The starting design is a 70-residue minibinder that lays two helices against its target, an archease from a Planctomycetota bacterium. The target sequence shown may be one domain of that protein.

Target: MEDRRSRAVGTFTVFDHTADVGLDVRAESLEDLMATAGRAMFDQVLEDWPAEVDSRRQVRARPPTGLEGDLAELLVDWLQELLYRFETERLVPLEYDFQCVGPRDVRAEVGFGRFDPAVHRTRLEVKAVTYHGLQVRQDAGGWSARFILDV

Starting design: SLLDFFTDEELKELEKEAKRRYQDILVALAEAVREMSPGEKEEAKAIYEEVKEELQEELKAFVLEVRRYR

A model of the two together, with the target as the first chain:
């Protein structure tokens, strides 16, 4: 293949052409925080939501090191487990029934609706939940989280 | 060990970087699973789970080692 460089007039710069999406979530409990974070993430993924739950699956999340209860790591693992099921099986979480919610372990029976590209549209392609700027806090007003989606 | 020369802040940054790399690998693997044919997908999902567990064990061991120097 030949080199096709030619004389050029002008200048160019490289710039970022994608913007990550940041989400701030608040809830009264850690359970509600996990559910609300899931809903917030899929609100960015989806234009159209499946109308009905058509399957139920156990979803479990844990901090990857397991050395201490790290709520930020727990939140990321939780969101990644939900995203993984969308990426691999086109399952959208619609309902959450938590059996265990603690700093080391989250378990829920999640009601999923199937995303069907014939009738549903996506909004953004979310690649991952990042650790950048990740925060989970508890204060007098309840729980809050901040996380960034890599799109 | 080279870790003897790191400050506490640098050691905390090493932990954060290790977690980011863990995440990047899982994301790449999940994308690979998504692109498998239906006949290959169940095996690929099983491999994903095995790799996730192995990476978690390696990450834990690395973090424990880093923390010995803090």
């Amino acid at each position: 293949m030949e080199d096709r460089r030619s004389r050029a007039v002008g200048t160019f710069t490289v710039f970022d052409h994608t913007a990550d999406v940041g989400l701030d979530v608040r809830a009264e409990s850690l359970e509600d925080l996990m559910a609300t974070a899931g809903r917030a993430m899929f609100d960015q993924v989806l234009e159209d939501w499946p109308a009905e739950v058509d399957s139920r699956r156990q979803v479990r999340a844990r901090p990857p090191t397991g050395l201490e209860g790290d709520l930020a790591e727990l939140l990321v693992d939780w969101l990644q487990e939900l995203l993984y099921r969308f990426e691999t099986e086109r399952l959208v979480p619609l309902e959450y029934d938590f059996q265990c919610v603690g700093p080391r372990d989250v378990r829920a029976e999640v009601g999923f609706g199937r995303f069907d590209p014939a009738v549903h549209r996506t909004r953004l392609e979310v690649k991952a939940v990042t650790y950048h700027g990740l925060q989970v806090r508890q204060d007098a007003g309840g729980w809050s989280a901040r996380f960034i989606l890599d799109v | 060990s080279l870790l003897d020369f790191f400050t506490d802040e640098e050691l905390k940054e090493l932990e954060k970087e290790a977690k980011r790399r863990y995440q990047d690998i899982l994301v790449a693997l999940a994308e690979a699973v998504r692109e498998m044919s239906p006949g290959e997908k169940e095996e690929a999902k099983a491999i994903y789970e095995e790799v996730k567990e192995e990476l978690q064990e390696e990450l834990k061991a690395f973090v424990l080692e880093v923390r010995r120097y803090r």

The binder's first helix runs from the target's E73 and Y131, past A128, to Y84, E87 and T88. The second returns along the target's acidic E89, E81 and D77 to the loop spanning P64 to E68. All structures and binding effects here are model predictions, not experimental findings.

## Position 30

Binder A30 rests against the target's Y84. What does A30T do?

It is predicted to boost binding and is carried forward. T30 keeps the Y84 contact and also reaches the target's E87, so the slightly larger side chain probably fills space that alanine leaves empty.

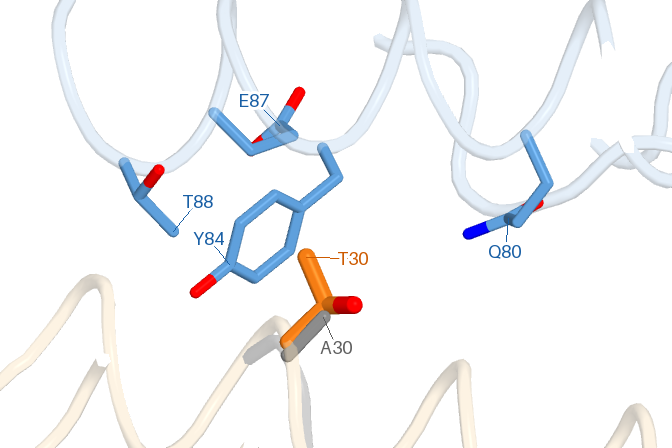
A30T beside target Y84 and E87, with the old side chain gray, the new one orange and target residues blue. Each close-up shows one of several predicted models, with close polar atoms joined by dashes; the text goes by what most predictions agree on, which may be fewer bonds.

## Positions 19, 46 and 69

Binder K19 forms a salt bridge with target E73, while A46 and Y69 have no lasting target contact. How do K19I, A46E and Y69S fare together?

The design comes out behind the best design so far in the prediction and is dropped. I19 lies against target T65 and Y131, and binder Q23 loses a hydrogen bond to target Q80. Isoleucine cannot pair with E73, a plausible cost, though the other edits may contribute.

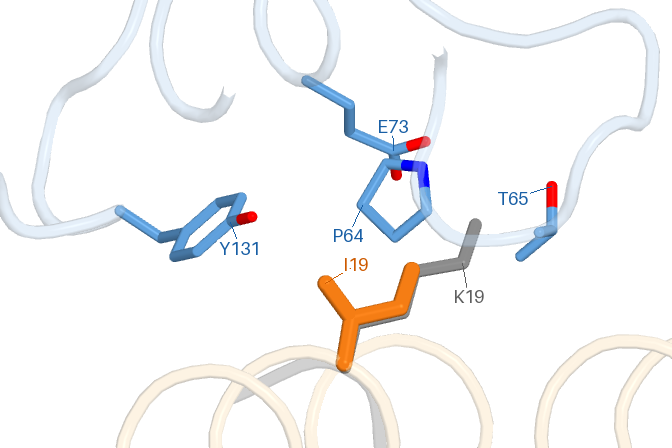
K19I with target T65, E73 and Y131.

## Positions 22, 23 and 56

Binder Y22 and Q56 both touch target P64. Binder Q23 lies against target Y131 and hydrogen-bonds to Q80 and the V129 backbone. What follows from Y22L, Q23L and Q56Y?

The calculation strongly disfavors this design, and it is discarded. No reliable placement emerges, so contacts cannot show which edit is responsible.

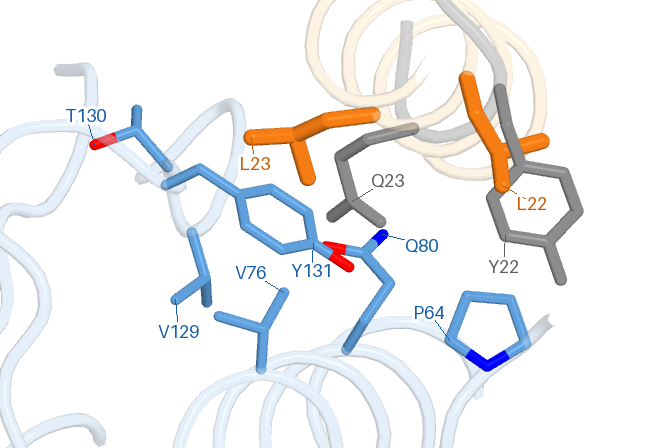
Q23L and Y22L laid onto the earlier pose, near target P64, Q80 and Y131.

## Positions 23 and 64

Binder Q23 makes those same contacts, and binder L64 touches target L67. What is the effect of Q23M with L64A?

The pair is predicted to strengthen binding and is kept. M23 gives up the hydrogen bonds and nestles against target Q80 and Y131, while A64 leaves the interface. Flexible, nonpolar methionine may suit the surface beside that aromatic ring, but neither edit is tested alone.

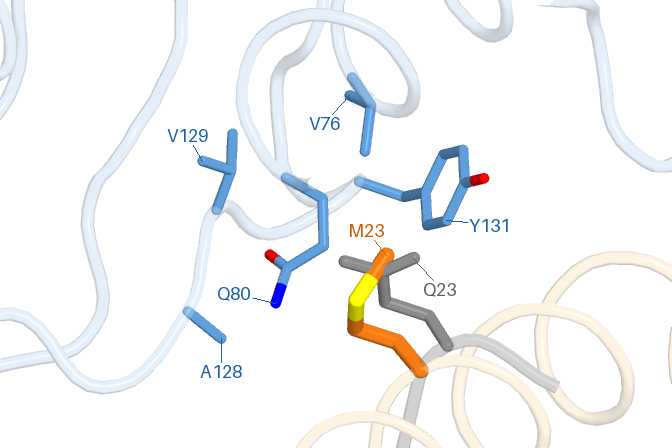
Q23M among target Q80, V129 and Y131.

## Positions 19, 38 and 57

Binder K19 now touches target Y131 as well as pairing with E73. Binder P38, in a loop, and E57 make no steady contact. Where do K19Y, P38G and E57K lead?

This design comes out ahead in the prediction and becomes the best design so far. Y19 hydrogen-bonds to target E73 and lies against both E73 and Y131. Tyrosine plausibly combines a broad packing surface with the polar group that isoleucine lacks, though the credit belongs to the three edits jointly.

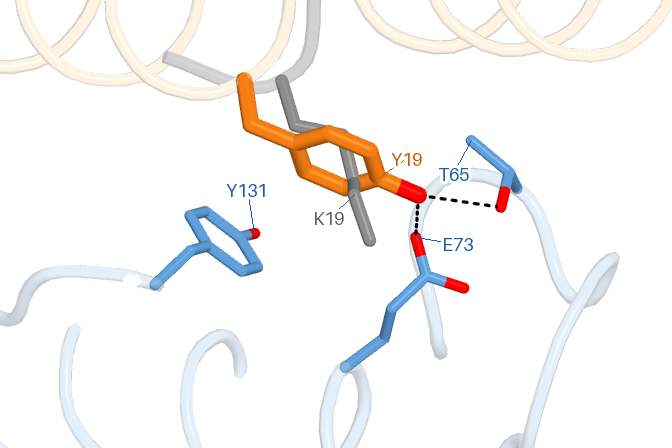
K19Y with target T65, E73 and Y131.

## Positions 22, 48 and 67

Binder Y22 meets target P64, binder Y48 meets target Y84, and binder R67 grazes target L67 and E68. How does the design respond to Y22Q, Y48F and R67K?

Predicted binding weakens sharply, and the edits are set aside. The binder sits differently, with Q22, F48 and K67 only brushing target Q80, Y84 and Y131, respectively. The old side chains may jointly help fix its orientation.

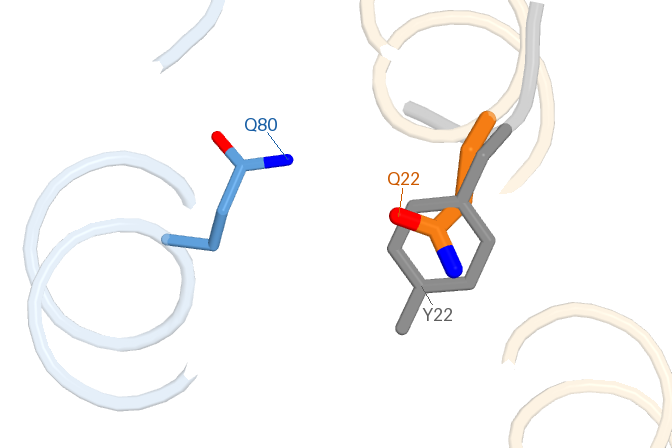
Y22Q near target Q80, with the old binder laid onto the new pose.

## Position 60

Binder K60 lies along target T65 and L67. What happens with K60L alone?

It is predicted to diminish binding greatly and is not kept. L60 retains T65 but loses L67. Lysine's length may help it span this loop, although that small change in contacts hardly explains so large an effect.

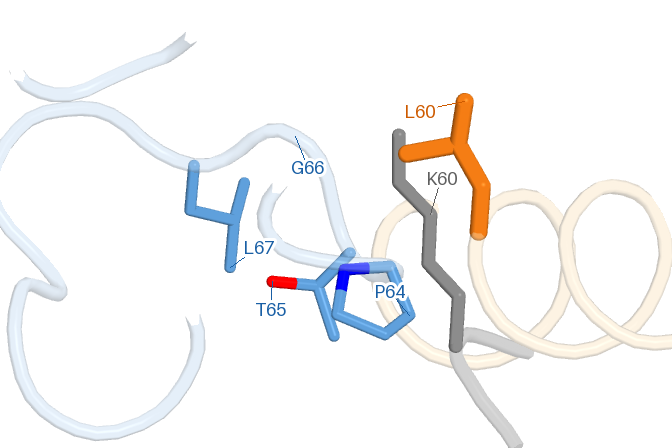
K60L beside the target loop from P64 to L67.

## Positions 22 and 60

With binder Y22 on target P64 and binder K60 on target T65 and L67, what do Y22M and K60G do?

The calculation disfavors the pair, so it is dropped. M22 still touches P64, while G60 only skims P64 and T65. Glycine removes the side chain and tends to loosen helices. Yet the setback is smaller than with K60L, so reach cannot be the whole explanation at position 60.

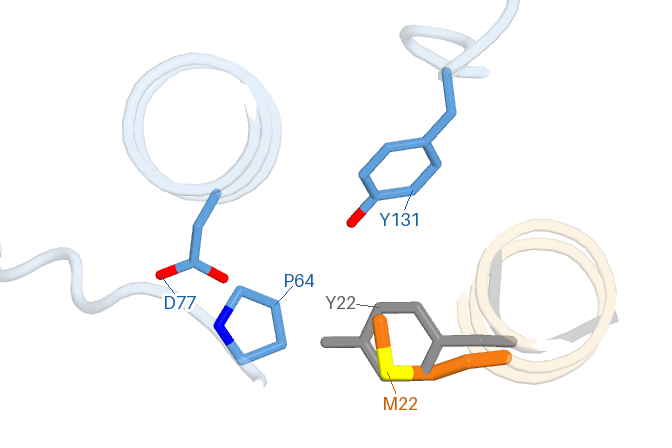
Y22M with target P64, D77 and Y131.

## Position 22

Binder Y22 rests on target P64. How does Y22L fare by itself?

It comes out far behind in the prediction and is rejected. L22 makes no lasting target contact, and neighboring M23 loses target Y131. Aromatic rings stack well on proline, and leucine seems too short to substitute. This edit may also account for part of the earlier result with Q23L and Q56Y.

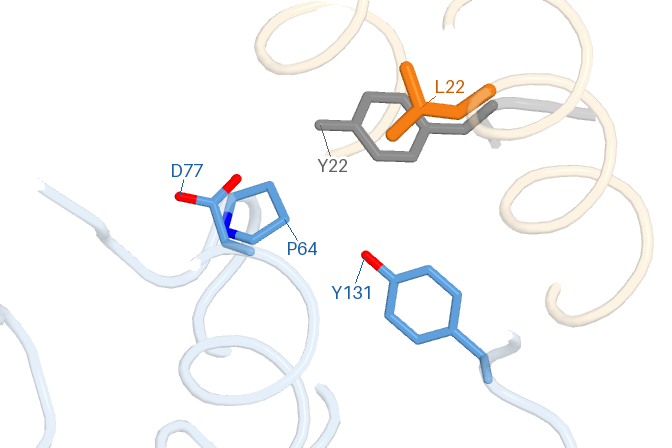
Y22L with target P64, D77 and Y131.

## Positions 19, 22 and 48

Binder Y19 engages target E73 and Y131, Y22 engages target P64, and Y48 engages target Y84. What comes of Y19R, Y22E and Y48K?

The design is heavily disfavored by the calculation and goes no further. The model cannot place it with confidence. Exchanging three rings for charged groups probably removes too much packing surface, but their separate effects are unknown.

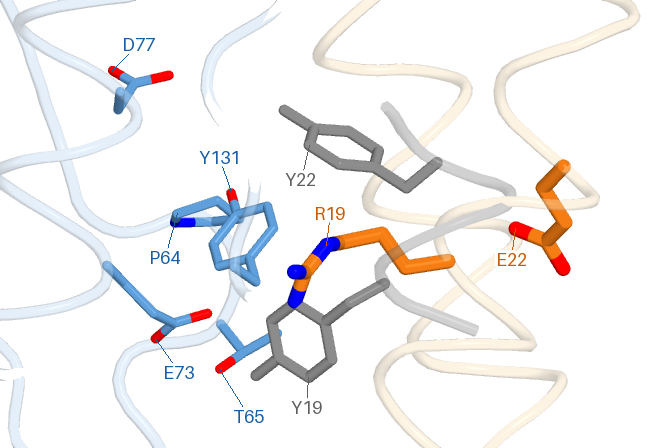
Y19R and Y22E laid onto the earlier pose, near target P64, E73 and Y131.

## Positions 59 and 60

Binder L59 and K60 both touch target T65, and K60 also reaches target L67. What do L59Q and K60Y change?

They are predicted to weaken binding greatly and are discarded. The binder shifts: Q59 meets target T65 and G66, Y60 has no steady partner, and Y19 loses both target Y131 and its hydrogen bond to E73. Changes at this loop appear to unsettle the other helix too.

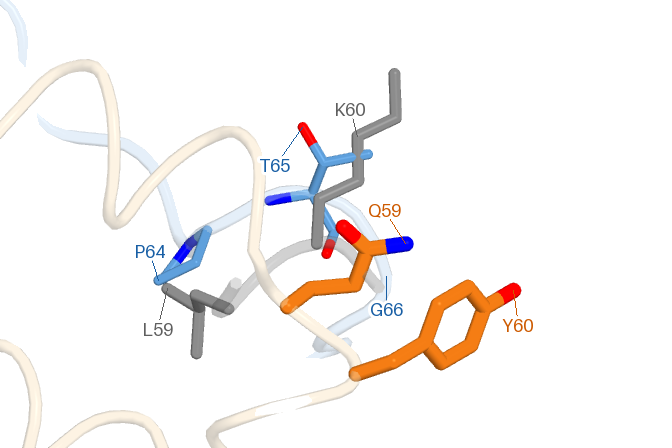
L59Q and K60Y near target P64, T65 and G66, with the old binder laid onto the new pose.

## Position 67

Binder R67 makes only glancing contact with target L67 and E68. What is the result of R67I?

Predicted binding drops steeply, so arginine stays. I67 just grazes target L67, while binder Y19 loses its hydrogen bond to target E73 and binder M23 loses target Y131. A positive charge near the acidic E68 may help, but the faint local contacts leave the size of the loss unexplained.

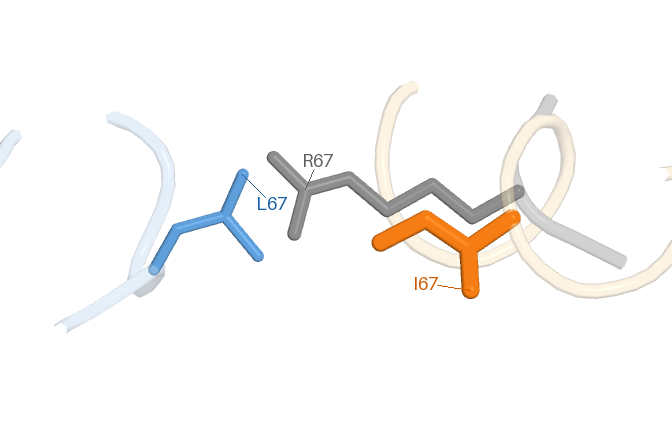
R67I near target L67, with the old binder laid onto the new pose.

## Positions 48, 59 and 70

Binder Y48 touches target Y84, binder L59 touches target T65, and the terminal R70 has no regular partner. How do Y48F, L59I and R70V compare?

The design lands far behind the best design so far in the prediction and is dropped. F48 keeps Y84, but the binder shifts, I59 moves to target P64, and binder K52 loses its salt bridge to target D77. The missing hydroxyl or isoleucine's different branching could disturb the fit; neither is isolated.

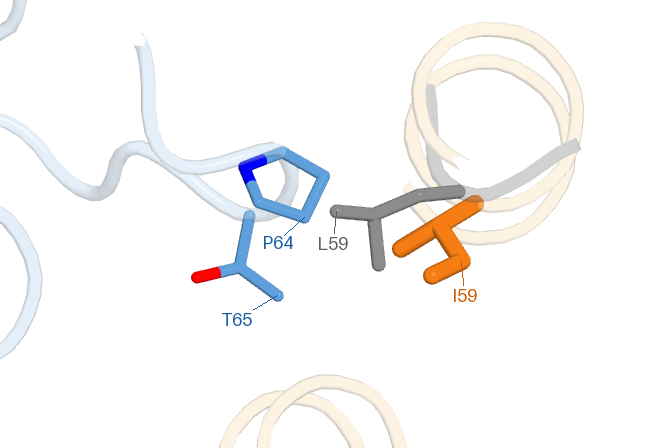
L59I near target P64 and T65, with the old binder laid onto the new pose.

## Positions 22, 48 and 60

Binder Y22 contacts target P64, Y48 contacts target Y84, and K60 contacts target T65 and L67. What about Y22H, Y48L and K60I?

The calculation strongly disfavors them, and none is kept. No dependable pose is found. All three side chains become shorter, which may loosen widely separated parts of the interface at once.

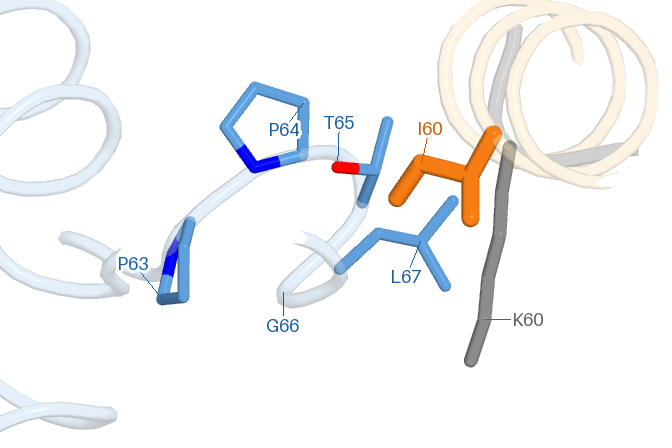
K60I laid onto the earlier pose, beside the target loop from P63 to L67.

## Positions 45 and 52

Binder K45 forms a salt bridge with target E89, and binder K52 bridges target D77 and E81. What do K45R and K52P bring?

They are predicted to diminish binding severely and are set aside. The binder's placement becomes uncertain. Proline is the likelier cause, since it removes a charge and disrupts helices whereas arginine stays positive, but the edits are not tested separately.

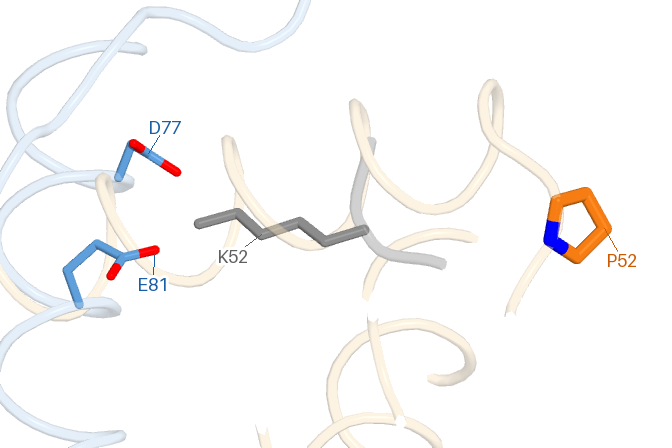
K52P laid onto the earlier pose, facing target D77 and E81.

## Positions 15, 27 and 70

Binder V27 sits against target A128, while E15 and R70 lack steady contacts. How do E15K, V27L and R70S turn out?

The design comes out well behind in the prediction and is rejected. L27 still touches A128, but binder M23 loses target Y131, T30 loses target E87, and Y19 loses its hydrogen bond to target E73. The larger leucine may nudge the first helix away, though the charge changes could also matter.

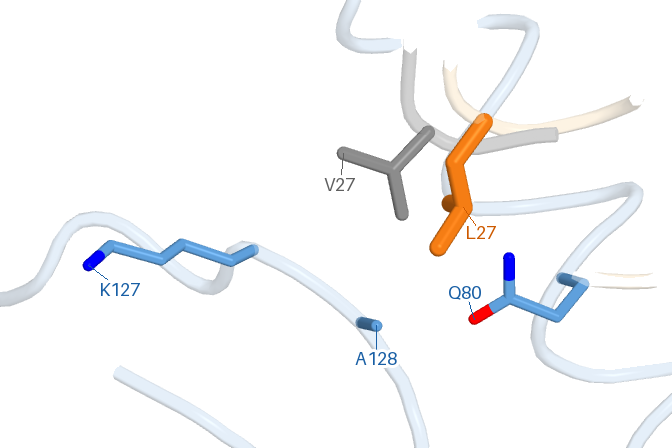
V27L with target Q80, K127 and A128.

## Position 48

Binder Y48 lies against target Y84. What does Y48T do on its own?

It is predicted to weaken binding greatly and is not carried forward. The binder adopts another pose, in which T48 scarcely reaches Y84. A large ring here probably helps seat the second helix, although the designs containing phenylalanine, each with other edits, also fare poorly in the prediction.

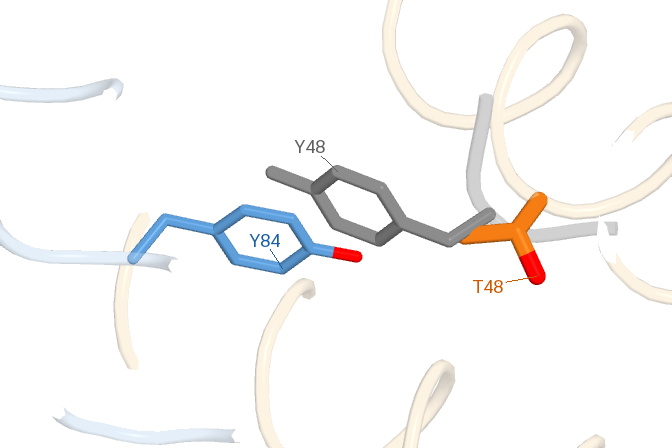
Y48T beside target Y84.

## What this target wants

The best design overall carries K19Y, Q23M, A30T, P38G, E57K and L64A. It comes out far ahead of the start in the prediction, with a confidently modelled interface.

Final design: SLLDFFTDEELKELEKEAYRRYMDILVALTEAVREMSGGEKEEAKAIYEEVKEELQKELKAFVAEVRRYR

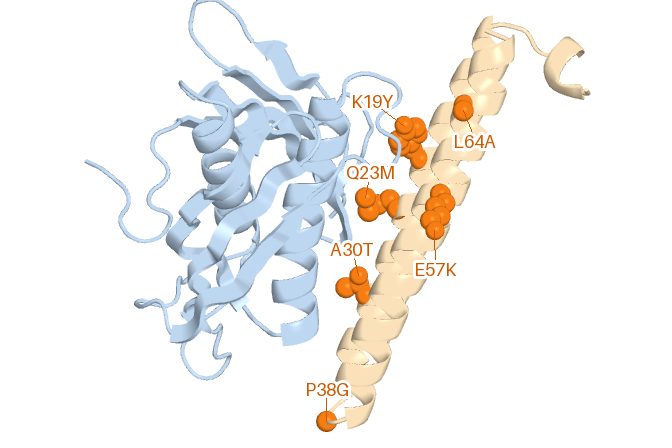
The final complex, with the target pale blue, the binder pale orange and side chains that differ from the start as orange spheres.

On the binder's first helix, the predictions favor tyrosine at 22 against target P64 and threonine at 30 against target Y84 and E87, both supported by single edits. They also favor tyrosine at 19, offering a ring and a hydroxyl to target Y131 and E73, and methionine at 23 among target Q80, A128 and Y131. Those two arrive with other edits, so their individual value is less certain, as is that of compact valine at 27.

On the second helix, single edits support tyrosine at 48 against target Y84, long lysine at 60 along target T65 and L67, and arginine at 67 near target E68. The favored design also keeps leucine at 59 on target T65, and meets the target's acids with positive charges: binder R34 with E87, K45 with E89, and K52 with D77 and E81.

The predictions argue against shrinking the tyrosines at binder positions 22 and 48, placing branched nonpolar residues at 60 or 67, and, more tentatively, putting proline inside the second helix. They favor keeping the first helix seated on target E73 and Y131, contacts that several disfavored designs disturb even when their edits lie elsewhere.